Q: What surface does this nanobody cover on its target, an Exportin-2-like protein from Pentapetalae, possibly a single domain of it?

The target sequence: MNWKHKDCAIYLVVSLSTKKAGTSNVSTDLVDVQSFFQSVIVPELQSSDVNGYPMLKADALKFFTMFRSQISKHVALQYLPDLVRFLTAESNVVHSYAASCIEKLLKDEGGRARYSSADIAPIFPIYTTS

The starting nanobody: QVQLVQSGGGLVQAGGSLRLSCAASVRNTRQLFYGWYRQAPGKQRELVADILPSGSTDYADSGKGRFTISRDNAKNTVYLQMNRLKPEDTAVYYCHALDLSRRLVGAWGQGTQVTVSS

Folding the sequences together gives this model.
Amino acid sequence: MNWKHKDCAIYLVVSLSTKKAGTSNVSTDLVDVQSFFQSVIVPELQSSDVNGYPMLKADALKFFTMFRSQISKHVALQYLPDLVRFLTAESNVVHSYAASCIEKLLKDEGGRARYSSADIAPIFPIYTTS
Amino acid sequence: QVQLVQSGGGLVQAGGSLRLSCAASVRNTRQLFYGWYRQAPGKQRELVADILPSGSTDYADSGKGRFTISRDNAKNTVYLQMNRLKPEDTAVYYCHALDLSRRLVGAWGQGTQVTVSS
């Protein structure tokens, strides 16, 4: 897929979405959020090239951040290692959006931790190295 | 590989209750992340509830206060207790499980029909 076409699609979904009053919830009727996440966003989050197409990466991170409440708690954690990897990006925009995404992913609407250490430990190699 | 077998469901009158079950076949009995989803005719599949290994739960607004997700790690089984059912709860319900220690794509149960008559 041409990256500019993909970036435009992500940007439009993010820009035209509506935040529900009094919540962090966001709605859109432009796309099926679950299907769009899986087919469009996940490949960018799982890219090993954190420096390739920084605008596309940033828009994918913004999507994940914006729609995090519609991505289930148990599924979203799957992508935490990828978000951490994006902290090493040369682009300041990608780095900043990754940091913001991690912060909002790890906290509930009340600002409390969404995940315990027991939930997170299986994901990172440091807990499996002896 | 995780395989999920669902049970429960069926036809119930509005105001009634059902309990859905989903048994996982796995080698490791305690590390699964579970979610319940539903898909009504002509609608997107949507999350209903999820539960983490820690026991931490989260619920979609549509079922909050009426639905309870729980897990029995000894049996590798997740449950969805649905109370005060409404016709709009009519859908096929799917369980989903992930083993995040292996970064696996999740497994889905076969689906079970829940029909709530008015």

A: It covers a mostly helical patch: the target's stretch from S72 to D82, with H74 at the center, and a neighboring stretch from Y115 to I123. The binder's F33, Y37, D50, L52, H96 and L98 surround H74, while its S54 hydrogen-bonds to the target's D119. Numbering runs sequentially along each chain, not by an antibody scheme. All structures are computed, and every verdict on binding is a prediction from the modeled interface.

Q: Each round changes the parent sequence, the best binder so far. What does Y34F/L100F/S101T do?

A: It ranks worse. In CDR3, L100 lies against the target's L77, Q78 and I123, whereas Y34 in CDR1 only grazes H74, and S101 grazes P122. Phenylalanine may be too bulky for leucine's place, but the variant has no reliable pose and the three changes cannot be separated.

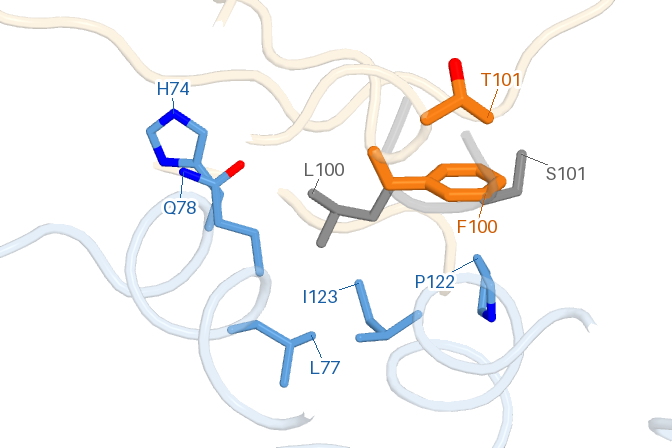
L100F and S101T near the target's L77, Q78, P122 and I123, with old side chains gray, new ones orange and target residues blue. Each close-up shows one of several predicted models, with close polar atoms joined by dashes; only those that persist from model to model count as bonds in the text.

Q: What about G35E/P53V/S54A?

A: This underperforms in silico. S54 in CDR2 hydrogen-bonds to the target's D119 through both backbone and side chain, and alanine lacks the hydroxyl. G35 and P53 only brush H74 and D119, respectively, though they may shape their loops. The variant's placement is uncertain, so any cause is an inference.

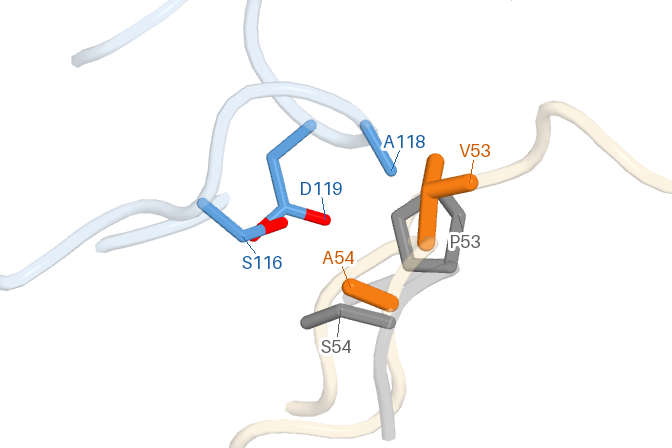
S54A and P53V beside the target's S116, A118 and D119.

Q: And R103Y alone?

A: It is predicted to impair binding. R103 in CDR3 forms a salt bridge with the target's D82, which neutral tyrosine cannot reproduce. That may be the cost in this parent sequence, though no dependable pose shows where the ring goes.

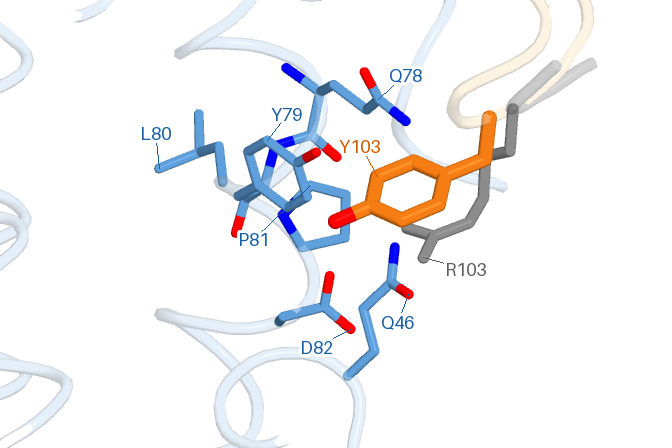
R103Y near the target's Q78, P81 and D82.

Q: How does L52V/S54Y/D58L fare in CDR2?

A: It ranks far worse. L52 touches the target's K73, H74, Y115 and D119, linking both stretches, while D58 only skims K73. Valine has less reach, and tyrosine is much larger than the serine that bonds to D119. Either could matter, but no trustworthy pose emerges.

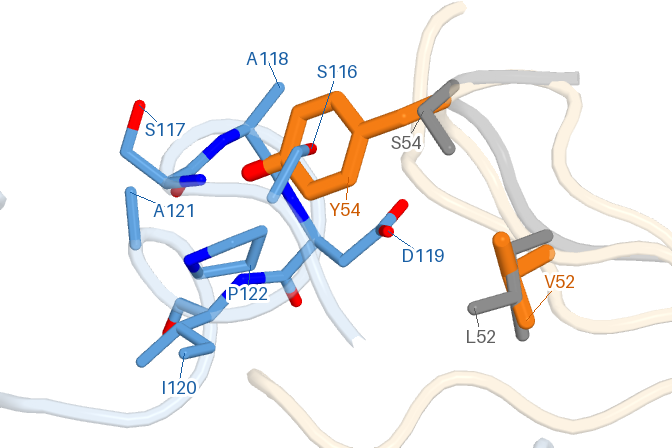
L52V and S54Y by the target's S116, A118, D119 and P122.

Q: What happens with P53G/S54N/D58S?

A: The variant underperforms badly in silico, and its position on the target is unresolved. Asparagine can donate hydrogen bonds but may not match serine's geometry at the target's D119, and glycine may loosen a turn that proline holds. D58 has little contact to lose.

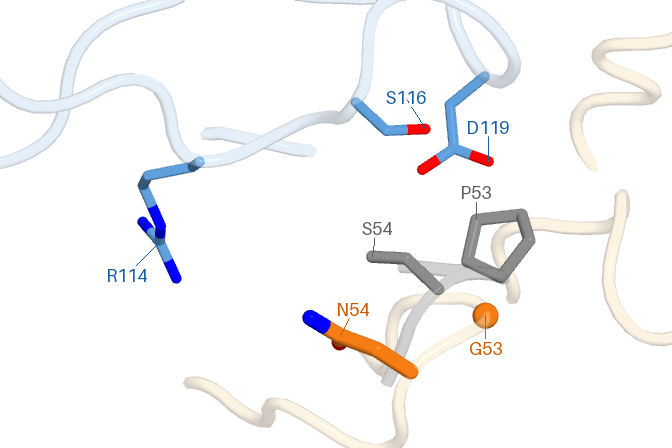
S54N and P53G near the target's R114, S116 and D119.

Q: What does G106E do in CDR3?

A: It is predicted to improve binding and enters the parent sequence. Neither glycine nor glutamate keeps a steady hold on the target, and the binder's R103 even loses its salt bridge to D82. An effect on loop shape is possible, but the contacts do not explain the gain.

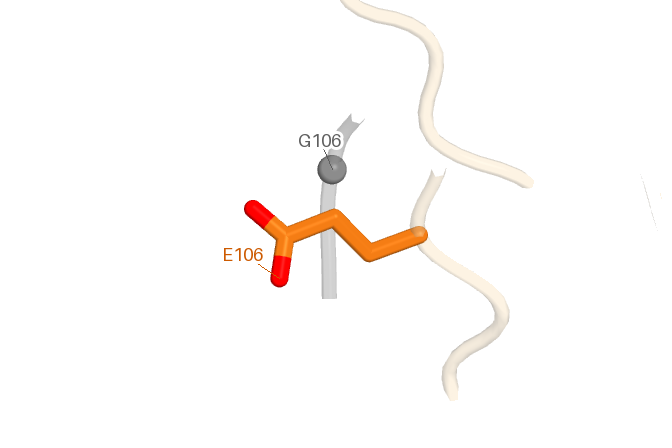
G106E, with no target residue close enough to be drawn.

Q: How about F33A/S101A/R103Y?

A: This outperforms the parent sequence in silico, and all three changes carry forward. In CDR1, F33 touches the target's H74, L77 and D119, while A33 keeps only H74. Position 101 rests on P122 before and after. Y103 packs against D82 and hydrogen-bonds to it, where R103 no longer has a steady partner. Elsewhere, the binder's L98 gains Q78, L100 loses it, and Q44 loses a hydrogen bond to D32.

R103Y alone ranks worse in the starting design, so context seems to matter: here there is no salt bridge left to sacrifice. Still, no single change can take the credit.

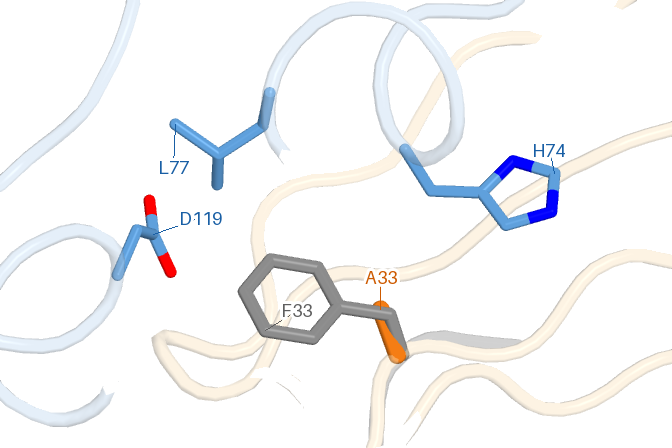
F33A beside the target's H74, L77 and D119.

Q: What comes of A33L/Y34H/L104H?

A: It ranks far worse, and the binder shifts. L33 meets the target's Q78 instead of H74, and H34 loses tyrosine's faint touch on H74. In CDR3, L104 only brushes Q46, whereas H104 packs against it and hydrogen-bonds to D82. The binder's S56 and D58 also reach H74, and L100 reaches P122. However, framework Y37 loses S72 and H74, and L47 loses S72, so the new contacts apparently cannot repay that lost grip.

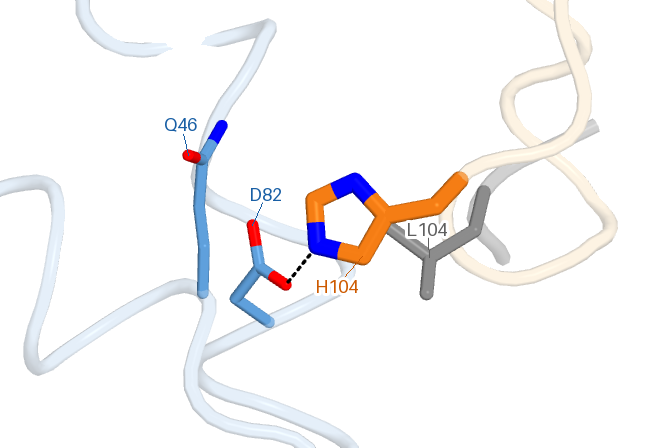
L104H with the target's Q46 and D82.

Q: And Y34W?

A: It ranks about the same, so the parent sequence stands. Both rings only graze the target's H74, which suggests that a larger aromatic finds nothing more to hold.

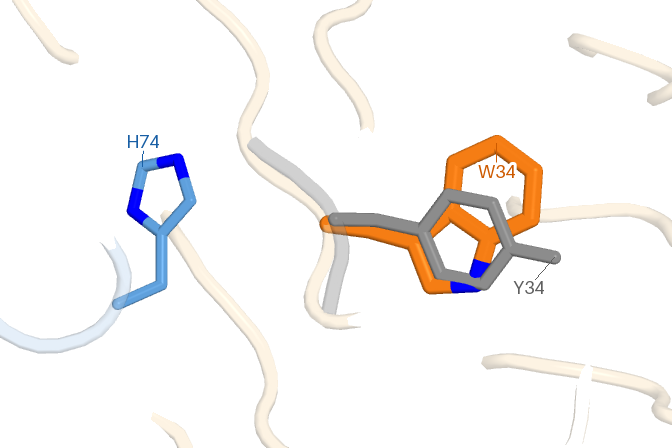
Y34W next to the target's H74.

Q: What does S56D do in CDR2?

A: Predicted binding is essentially unchanged, and the change is not kept. S56 hydrogen-bonds to the target's K73, while D56 gives up that bond and sits near the like-charged D119. That looks unfavorable, so the contacts leave the tie unexplained.

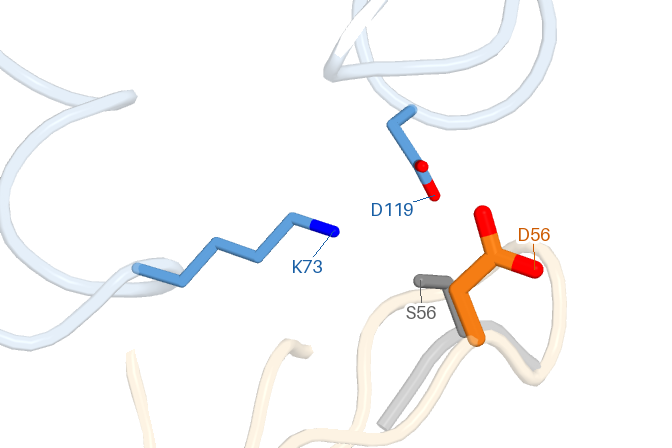
S56D near the target's K73 and D119.

Q: How does G35D/H96Y/L104F turn out?

A: It is predicted to impair binding severely, with no credible pose. H96 in CDR3 hydrogen-bonds to the target's H74, and G35 lies at that residue's edge. A larger ring and a new carboxylate could crowd this central spot. L104 makes only slight contact with Q46, though phenylalanine there cannot be cleared of blame.

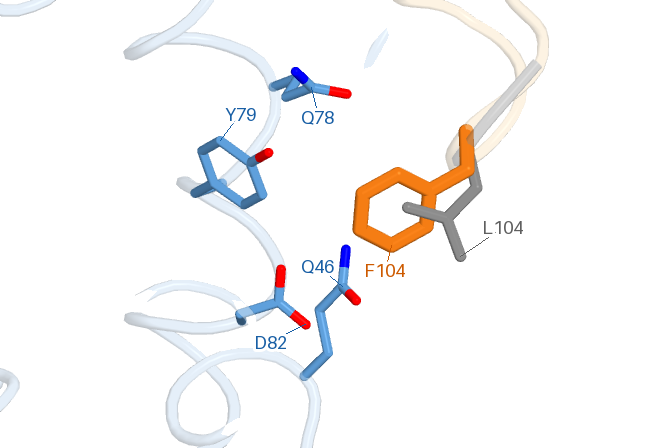
L104F near the target's Q46, Q78, Y79 and D82.

Q: What about Y34W/L98V/V105Y?

A: The result is a near tie in silico, and the parent sequence stays. In CDR3, L98 touches the target's H74, V75 and Q78, while the shorter valine keeps only Q78. W34 again grazes H74, and position 105 has no steady contact either way. Leucine's extra reach seems dispensable.

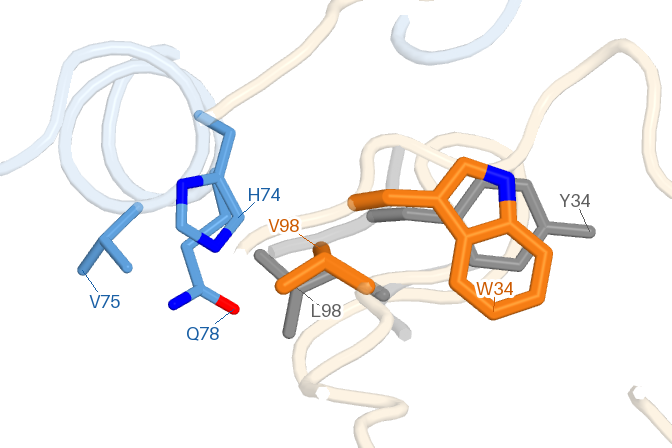
L98V and Y34W by the target's H74, V75 and Q78.

Q: And T29S/Q31S/L98V?

A: This ranks better and becomes the parent sequence. In CDR1, position 29 has no steady contact before or after, and S31 rests on the target's P122 as Q31 does. V98 again keeps only Q78, and the binder's L100 regains that residue. Smaller side chains may let the loops settle, but none of these changes is tested alone.

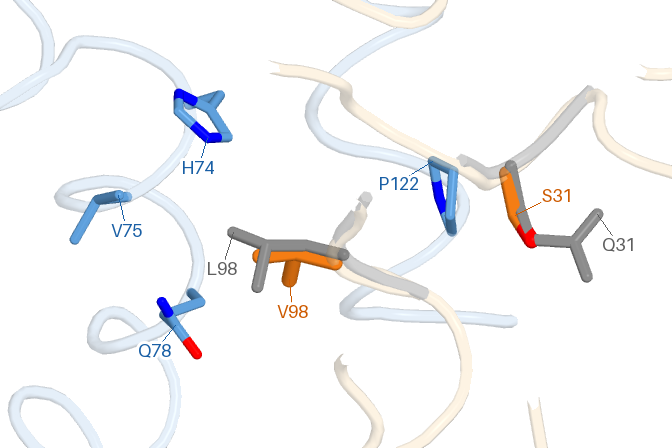
L98V and Q31S near the target's H74, V75, Q78 and P122.

Q: What does L104V do?

A: It leaves the ranking about level and is not adopted. Leucine and valine both just skim the target's Q46, so trimming this peripheral side chain seems to matter little.

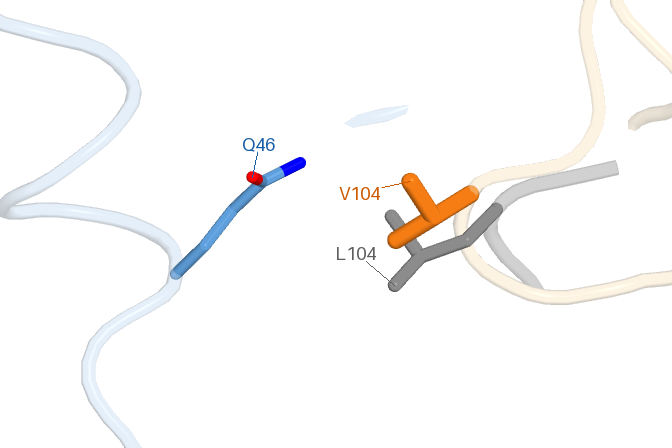
L104V beside the target's Q46.

Q: How does L52T/S54Y/A101Y fare?

A: It underperforms by a wide margin in silico, with no reliable placement. Threonine is shorter and more polar than L52, which spans the target's K73, H74, Y115 and D119. Tyrosine replaces both the serine bonded to D119 and an alanine that now only brushes P122. Lost packing and crowding are both plausible.

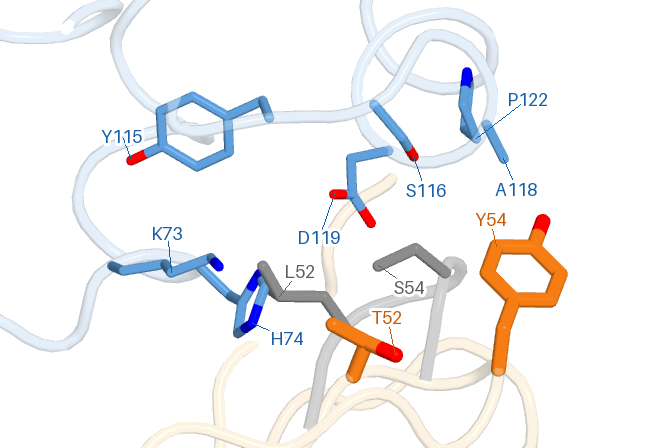
L52T and S54Y near the target's K73, H74, Y115 and D119.

Q: Which design is best overall?

A: The one carrying T29S/Q31S/F33A/L98V/S101A/R103Y/G106E. It ranks far better than the start, and its predicted interface is moderately confident.

Its sequence: QVQLVQSGGGLVQAGGSLRLSCAASVRNSRSLAYGWYRQAPGKQRELVADILPSGSTDYADSGKGRFTISRDNAKNTVYLQMNRLKPEDTAVYYCHAVDLARYLVEAWGQGTQVTVSS

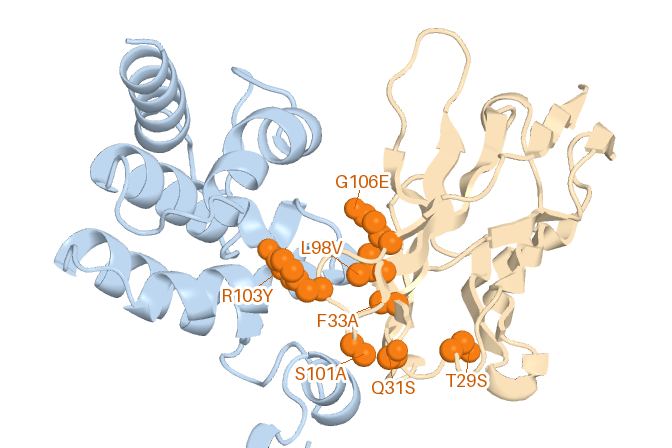
The final complex, with the target pale blue, the binder pale orange and side chains that differ from the start as orange spheres.

Q: What does this target want from a binder?

A: The predictions favor polar partners around the target's S72, K73 and H74, supplied by the binder's Y37, D50 and H96, with L47 packed against S72. They favor leucine at 52 to span the two stretches and a small hydroxyl at 54 for D119. In CDR3, the best design places aliphatic V98 and L100 along the target's L77, Q78 and I123, and Y103 on P81 and D82. Small residues suffice at 31 and 33, and glutamate at 106 is favored for reasons that remain unclear.

The predictions argue against disturbing binder positions 52 to 54, putting acids at 35, or trading away the framework's hold on S72, although all this evidence comes from combined changes. Tryptophan at 34, aspartate at 56 and valine at 104 are tolerated but bring no predicted gain.